# Reading an antibody interface on a Chryseobacterium DUF3781 protein

The surface this antibody covers is mostly beta strand, with neighbouring loops and a short stretch of helix, and it mixes hydrophobic, polar and charged side chains. It belongs to a DUF3781 domain-containing protein from Chryseobacterium, and the sequence here may be a single domain.

Target: MKKNSNTSPELIALTGKTKKEIISILGNKYSENPEGSMIYATRIFFTTKKMFIIFNDHDIVEIVYTE

Starting antibody Fv: VH: QVQLVQSGAEVKKPGASVKVSCKASGYKRSNPFINWVRQAPGQGLEWMGWIIPSVGPTYYAQKVQGRVTMTADTSTSTAYMDLRSLRSDDTAVYYCARGRSRNGGLSLDVWGQGTTVTVSS VL: DIVMTQTPLSLSVTPGQPASISCKSSQSLLNVVGVNLLYWYLQKPGQPPQLLIYEASNRASGVPDRFSGSGSGTDFTLKISRVEAEDVGIYYCMQSLQMPATFGQGTKVEIK

Predicted complex (target, then binder):
Amino acid sequence: MKKNSNTSPELIALTGKTKKEIISILGNKYSENPEGSMIYATRIFFTTKKMFIIFNDHDIVEIVYTE
Amino acid sequence: QVQLVQSGAEVKKPGASVKVSCKASGYKRSNPFINWVRQAPGQGLEWMGWIIPSVGPTYYAQKVQGRVTMTADTSTSTAYMDLRSLRSDDTAVYYCARGRSRNGGLSLDVWGQGTTVTVSS
Amino acid sequence: DIVMTQTPLSLSVTPGQPASISCKSSQSLLNVVGVNLLYWYLQKPGQPPQLLIYEASNRASGVPDRFSGSGSGTDFTLKISRVEAEDVGIYYCMQSLQMPATFGQGTKVEIK
């Protein structure tokens, strides 16, 4: 799925949250890239879907991107 | 404080490629969105696509799909737009702009100075 | 793609007088959380565009309060209560409800 959070109220609602709040909502099974973005991977049937949580300079979620 | 500085003007022949750079300064973290917008002489603005430098995903407008590659080097805070198989109607000023995502939208709140690319026979 | 149509395409204004620019979209710009994803930019002569208004009615940082945006759905308006010489340039609306983001044709504002 593209970065189309526009059609998902749940994804739009994740923007503006802190890392701690994201963990409270989505759990602690995530990885991080070197720049500090969080990556949640979910297996749906035999397909892995990834959700990227990207923070701004104030450590607030600015973008949620799904592939 | 946040600034985007682009590479200099380019003159190219049809069939060549051009790679425009966009260096960001004033950021503490990686910028989530870098967008590319072009403007042909005397014309309006045309959105070309974006890249999320921290993770690498891109989205390209259909009109340039297959001819454009957008990349980023987070260690130098620099984004790049590579446009191939140039045609005379690719003559334009190319802008990079910071995208801000809020409420599922996209605003372009900081712009580079523009890079003039001229494609002529 | 969502088509954005601006009127007028050119506007000549006496300094100190109001100006009004219309932007109409080919479909509603209201998203699933009730926000109009409509933006206004000003491109002054020889400069890159600059953001004036985001989400239809919010002024960007540093934008004077003589600029105001209004409207919802498909019909949007940018108003300048008292045009100043520094307001000369081309005004563009943009939608970001659907990719590709698309701009109106621009409205050139001049001082007469």
């Amino acid at each position: 799925m593209k970065k189309n959070s526009n059609t998902s109220p749940e994804l739009i609602a994740l923007t503006g949250k802190t890392k701690k709040e994201i963990i409270s909502i989505l759990g602690n099974k995530y990885s991080e890239n070197p720049e500090g973005s969080m990556i949640y991977a979910t297996r749906i049937f035999f397909t892995t879907k990834k959700m990227f949580i990207i923070f701004n300079d104030h450590d607030i979620v600015e973008i949620v991107y799904t592939e | 404080q946040v600034q985007l500085v682009q590479s200099g003007a380019e003159v190219k022949k049809p069939g060549a490629s051009v790679k425009v750079s966009c260096k960001a300064s004033g950021y503490k973290r990686s910028n989530p969105f870098i967008n590319w917008v072009r403007q042909a002489p005397g014309q309006g603005l045309e959105w070309m696509g974006w890249i999320i430098p921290s993770v690498g995903p891109t989205y390209y407008a259909q009109k340039v799909q297959g001819r454009v590659t957008m990349t980023a080097d987070t260690s130098t805070s620099t984004a790049y737009m590579d446009l191939r198989s140039l045609r005379s109607d690719d003559t334009a000023v190319y802008y990079c702009a910071r995208g801000r995502s809020r409420n599922g939208g996209l605003s372009l709140d900081v712009w580079g100075q523009g890079t003039t690319v001229t494609v002529s026979s | 793609d969502i088509v954005m149509t601006q009127t007028p395409l050119s506007l000549s204004v006496t300094p100190g007088q109001p100006a009004s620019i219309s932007c109409k979209s080919s479909q509603s710009l209201l998203n699933v959380v009730g926000v109009n994803l409509l933006y206004w930019y000003l491109q002054k002569p020889g400069q890159p565009p600059q953001l004036l208004i985001y989400e239809a009615s919010n002024r960007a940082s540093g934008v004077p309060d003589r600029f105001s945006g209004s409207g919802s759905g498909t019909d949007f308006t940018l108003k300048i209560s008292r045009v100043e010489a520094e307001d000369v340039g081309i005004y563009y609306c943009m939608q970001s409800l659907q990719m590709p983001a698309t701009f109106g044709q621009g409205t050139k504002v001049e001082i007469k």

Every structure and outcome here is computed, and none is confirmed by experiment. Numbering runs sequentially along each chain, and binder residues are marked heavy or light. Each variant is made from and compared with the parent, the best design so far.

## 1. Heavy P57K/S101V and light V33K

Heavy P57 rests on target Y65, heavy S101 on target E62, and light V33 on target P9 and I12. Would the antibody bind better or worse after these changes?

Prediction: Far worse. No reliable bound arrangement emerges, and the blame cannot be pinned on any one change.

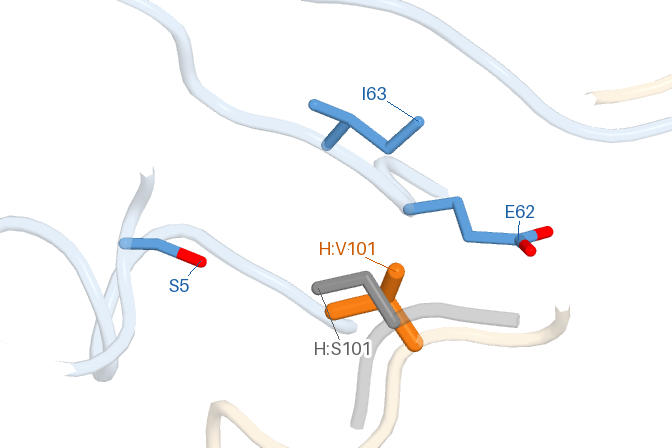
Heavy S101V is shown near target S5, E62 and I63, with the old side chain gray, the new one orange and target residues blue. The close-ups each come from a single predicted structure, whose polar contacts are dashed; the text goes by what most predictions agree on, which may be fewer bonds.

## 2. Light V33M

Light V33 meets the target helix at P9 and I12. Is methionine here expected to strengthen or weaken binding?

Prediction: Weaken it. The complex is too uncertain to give contacts, but the helix may suit a compact side chain better than a long, flexible one.

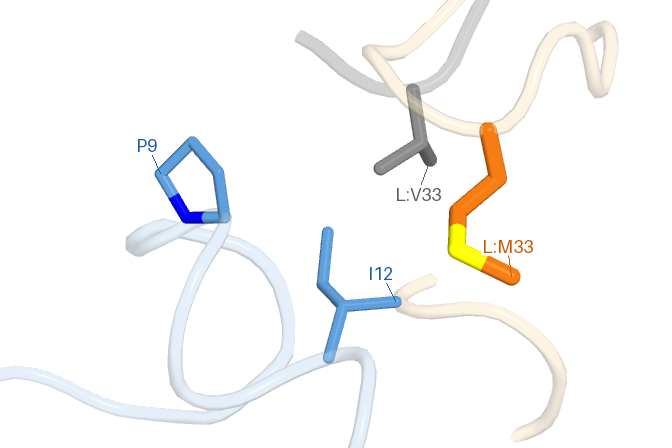
Light V33M is shown with target P9 and I12.

## 3. Heavy S54R/N103S and light N31L

Heavy S54 lies against target E35 and hydrogen-bonds through its backbone to target N33. Heavy N103 grazes target I12, and light N31 grazes target N6 and I12. Is changing all three worth it?

Prediction: Probably not; binding is expected to fall sharply. The antibody cannot be placed with confidence. Arginine may crowd the serine's site, though its effect is not isolated.

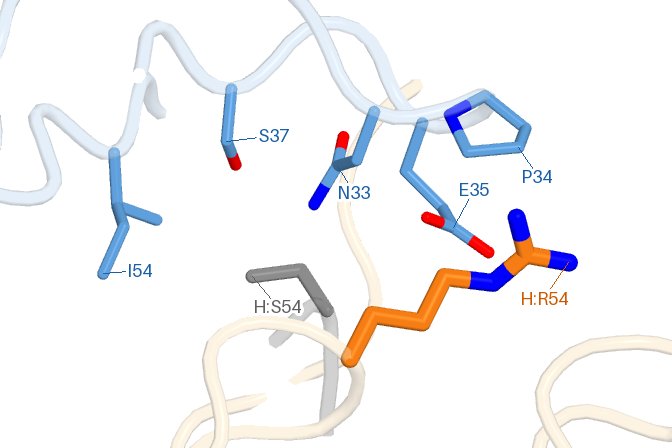
Heavy S54R, overlaid on the parent's pose, is shown with target N33, E35 and S37.

## 4. Heavy R100Y

Heavy R100, in CDR-H3, lies against target E62 and forms a salt bridge with it. Would binding be better or worse with tyrosine?

Prediction: Worse, apparently. Where tyrosine sits is unclear, but a neutral ring cannot replace the charge pairing, which probably explains the loss.

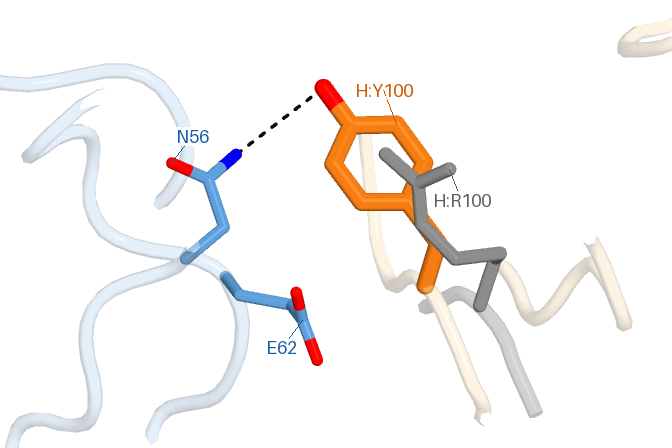
Heavy R100Y is shown with target N56 and E62.

## 5. Heavy K28G

Heavy K28, in CDR-H1, touches target D57 and makes a backbone hydrogen bond to it. Should glycine strengthen or weaken binding?

Prediction: Weaken it. There is no dependable structure to inspect. Glycine could still make a backbone bond, so lost packing or a looser loop may be the cost.

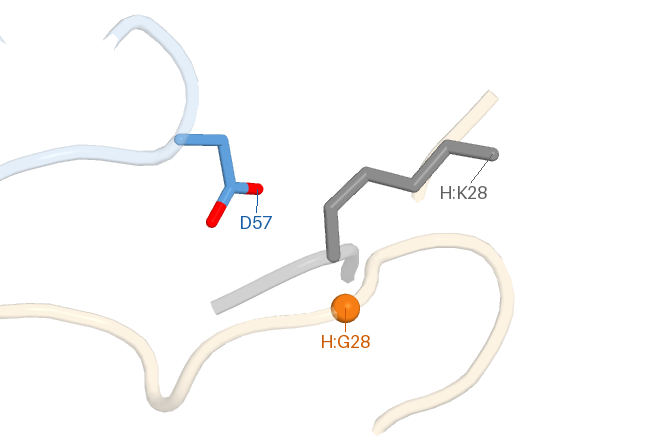
Heavy K28G is shown with target D57.

## 6. Heavy S54A/S101V and light V32I

Heavy S54 contacts target N33 and E35, heavy S101 meets target E62, and light V32 covers target T7 and P9. Is this more hydrophobic trio worth it?

Prediction: Probably not; modelled binding falls. The geometry is unresolved, so contacts cannot tell us why.

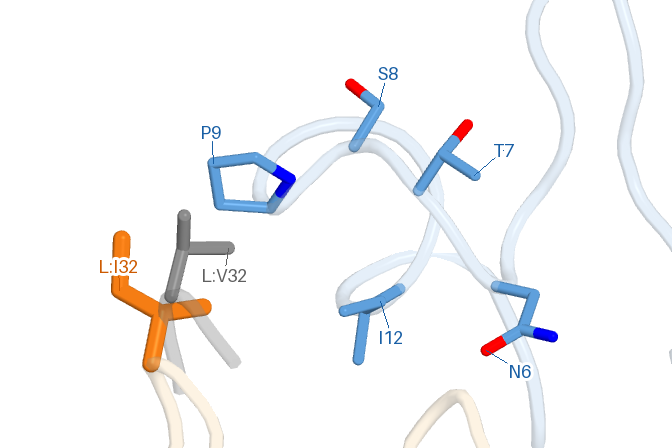
Light V32I is shown with target T7, P9 and I12.

## 7. Heavy R100I

Return to heavy R100 and its salt bridge to target E62. Would the antibody bind better or worse with isoleucine?

Prediction: Worse, with no trustworthy placement. An aromatic and an aliphatic replacement both lose, suggesting that the positive charge matters.

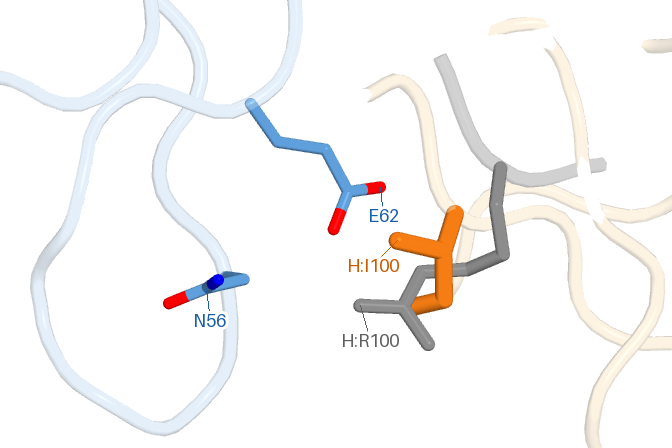
Heavy R100I is shown with target N56 and E62.

## 8. Heavy Y59R/G99D/N103G

Heavy Y59 leans on target K3, while heavy G99 and N103 only brush target E62 and I12, respectively. Is this variant expected to strengthen or weaken binding?

Prediction: Weaken it greatly. Arginine near a lysine and aspartate near a glutamate could both be repelled, but with combined changes and an uncertain complex, that is conjecture.

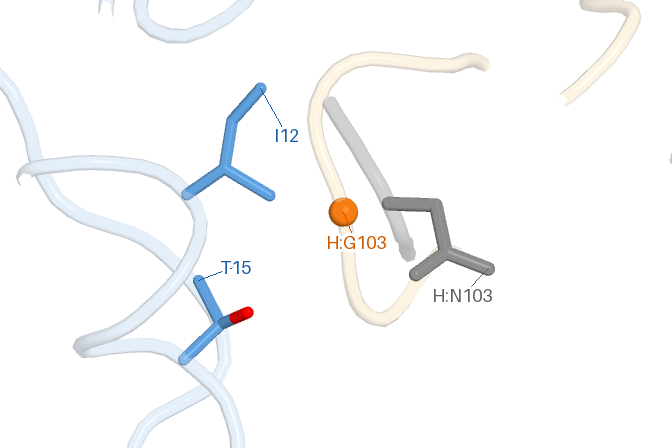
Heavy N103G, overlaid on the parent's pose, is shown with target I12 and T15.

## 9. Light L30V

Light L30, in CDR-L1, has no lasting contact with the target. Is shortening it worth it?

Prediction: Not for binding; little change is expected. Valine also stays out of the interface. Heavy I52 picks up target I63 and heavy Y59 picks up target K2, without clear benefit. The starting design remains the parent.

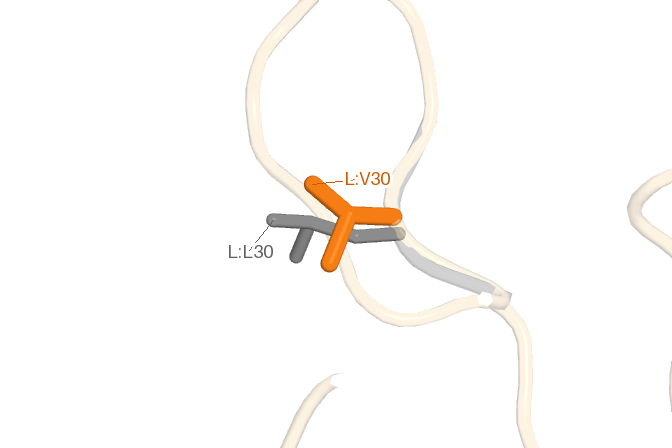
Light L30V is shown with no target residue close enough to draw.

## 10. Heavy V55I

Heavy V55, in CDR-H2, sits on target strand residues F52 and I54. Would binding be better or worse with isoleucine?

Prediction: Far better. Isoleucine keeps both partners and reaches target Y65, while heavy I52 gains target I63. The extra carbon probably fills this hydrophobic patch more completely. This variant becomes the parent.

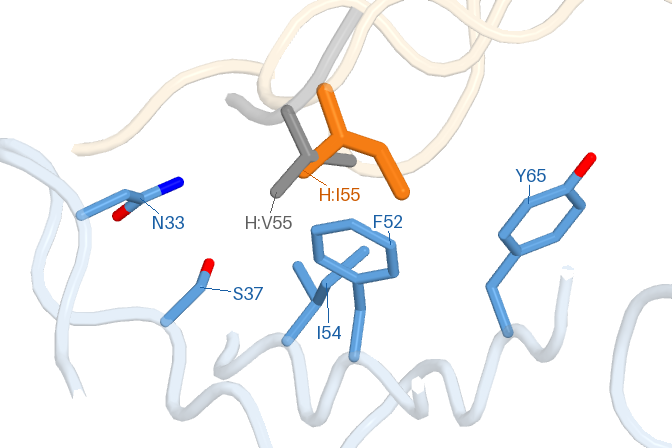
Heavy V55I is shown with target F52, I54 and Y65.

## 11. Heavy S101V

In this parent, heavy S101 touches target E62 and hydrogen-bonds to it through the backbone. Should valine strengthen or weaken binding?

Prediction: Neither; computed binding stays about the same. Valine keeps those contacts and adds target I63, and heavy K28 gains a salt bridge to target D59. However, heavy S30 loses its bond to target E35, and heavy P32 leaves target E62 and I63. Gains and losses seem to cancel, and the change is not kept.

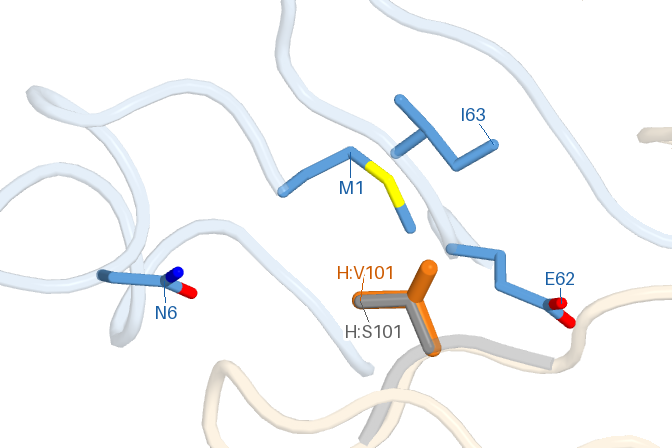
Heavy S101V is shown with target N6, E62 and I63.

## 12. Heavy S30R

Heavy S30, in CDR-H1, hydrogen-bonds to target E35. Is an arginine near this acidic residue worth it?

Prediction: Probably not; binding is expected to fall. Arginine bonds to the target backbone at E35 and N56, touches target F55, forms a salt bridge with target D59 and makes a backbone bond to target D57. Heavy R29 serves this same site in the starting design, so the newcomer may merely compete with its neighbour.

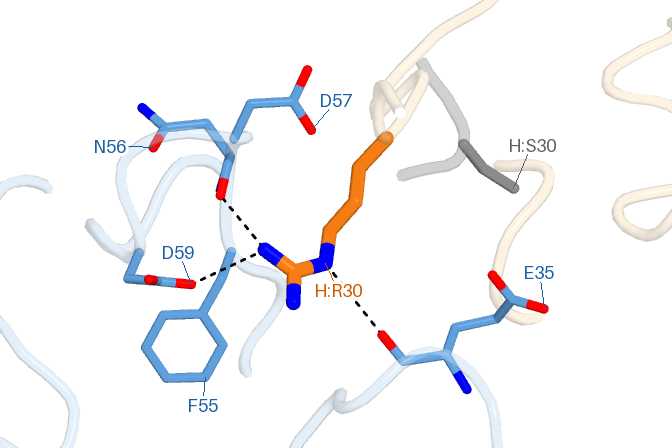
Heavy S30R is shown with target E35, F55, N56, D57 and D59.

## 13. Heavy P57K

Heavy P57, in CDR-H2, rests on target Y65. Would the antibody bind better or worse with lysine as the only change?

Prediction: Better. Lysine keeps target Y65, adds target F52 and forms a salt bridge with target E67. Heavy W50 also reaches target Y65, though heavy S101 loses its packing against target E62. Lysine likely fits because its carbon chain lies along the rings while its tip meets the acid. This variant becomes the parent.

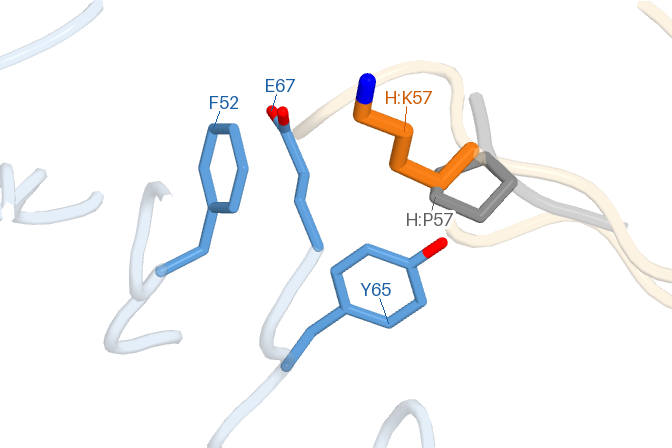
Heavy P57K is shown with target F52, Y65 and E67.

## 14. Heavy R29Y

Heavy R29 lies along target F55, N56 and D57, bonds to the backbone of target N56 and pairs with the charge of target D59. Is tyrosine expected to strengthen or weaken binding?

Prediction: Weaken it. Tyrosine retains only target D57. Heavy Y27 loses its packing on target N56 and its bond to target D57, and heavy S30 loses target E35. The arginine apparently steadies the surrounding loop.

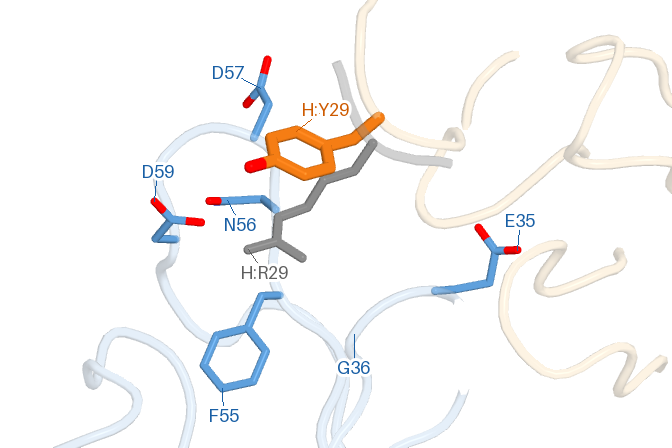
Heavy R29Y is shown with target F55, N56, D57 and D59.

## 15. Heavy K57G

Heavy K57 spans target F52, Y65 and E67. Is trading it for glycine worth it?

Prediction: Probably not; modelled binding drops steeply. Glycine only skims target K2, and heavy P32 loses target E62 and I63, although light V32 gains target T7. Giving up both the salt bridge and the aromatic contact that even proline offers likely explains the large fall.

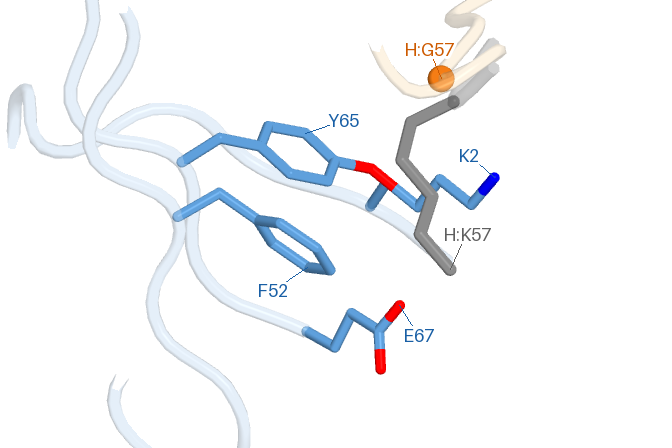
Heavy K57G is shown with target K2, F52, Y65 and E67.

## 16. Heavy K57P/S101Y and light M99F

Heavy K57 holds target F52, Y65 and E67, heavy S101 hydrogen-bonds to target N6 and E62, and light M99 has no regular target partner. Would this variant bind better or worse?

Prediction: Worse. Proline keeps only target Y65. Both new rings touch target M1, and light F99 also meets target S5, but heavy P32 and W50 lose packing against the strands. Contacts at the possibly mobile N-terminus seem a poor exchange, though no change is isolated here.

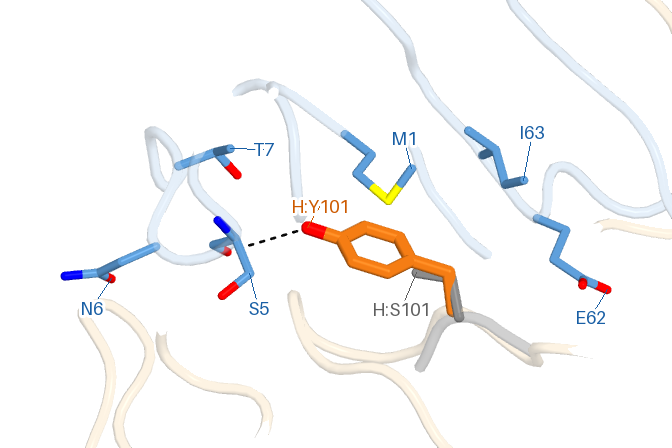
Heavy S101Y is shown with target M1, N6, E62 and I63.

## 17. Heavy F33L/S101V/L106F

Heavy F33 sits on target I63, heavy S101 bonds to target N6 and E62, and heavy L106 makes no consistent target contact. Should these changes strengthen or weaken binding?

Prediction: Strengthen it. Heavy L33 keeps target I63. Heavy V101 gives up target N6, keeps the backbone bond and presses against target E62 and I63, while heavy F106 still lacks a steady partner. The fit around target I63 may improve, but heavy S101V alone is neutral in an earlier parent, and the credit belongs to the set. All three are kept.

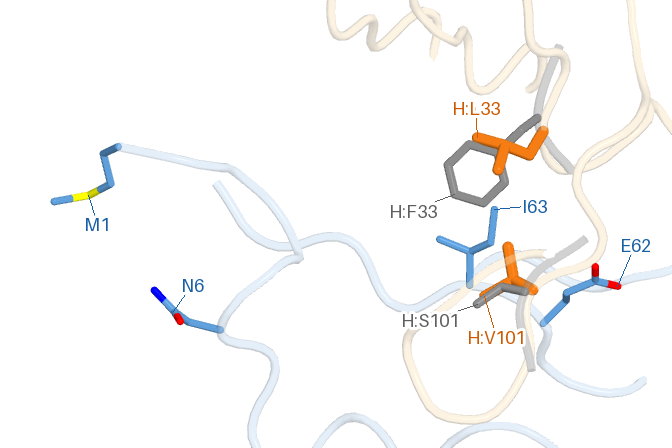
Heavy S101V and F33L are shown with target N6, E62 and I63.

## What does this target want?

Variant 17 is the best overall. It carries heavy F33L/V55I/P57K/S101V/L106F and is predicted to bind far better than the start, with a confidently modelled interface.

Final design: VH: QVQLVQSGAEVKKPGASVKVSCKASGYKRSNPLINWVRQAPGQGLEWMGWIIPSIGKTYYAQKVQGRVTMTADTSTSTAYMDLRSLRSDDTAVYYCARGRVRNGGFSLDVWGQGTTVTVSS VL: DIVMTQTPLSLSVTPGQPASISCKSSQSLLNVVGVNLLYWYLQKPGQPPQLLIYEASNRASGVPDRFSGSGSGTDFTLKISRVEAEDVGIYYCMQSLQMPATFGQGTKVEIK

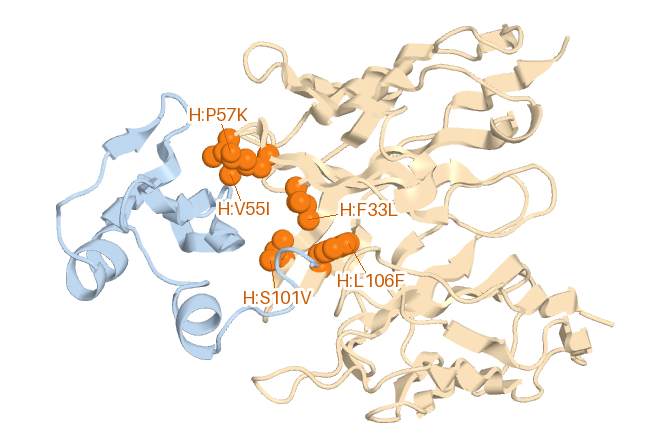
The final complex is shown with the target pale blue, the binder pale orange and side chains that differ from the start as orange spheres.

The predictions favor hydrophobic cover over target F52, I54, I63 and Y65. Isoleucine at heavy 55 has the clearest support, with heavy L33, W50, I52 and V101 sharing that surface. Around it, they favor long, positive side chains facing acids: heavy R29 with target D59, heavy K57 with target E67, and heavy R100 with target E62. Serine is preferred to arginine at heavy 30, and valine to methionine at light 33, against the helix.

They argue against neutral replacements at those salt bridges and against glycine at heavy 28 or 57. They also discourage bulk that wins new contacts at the expense of established ones on the target's strands.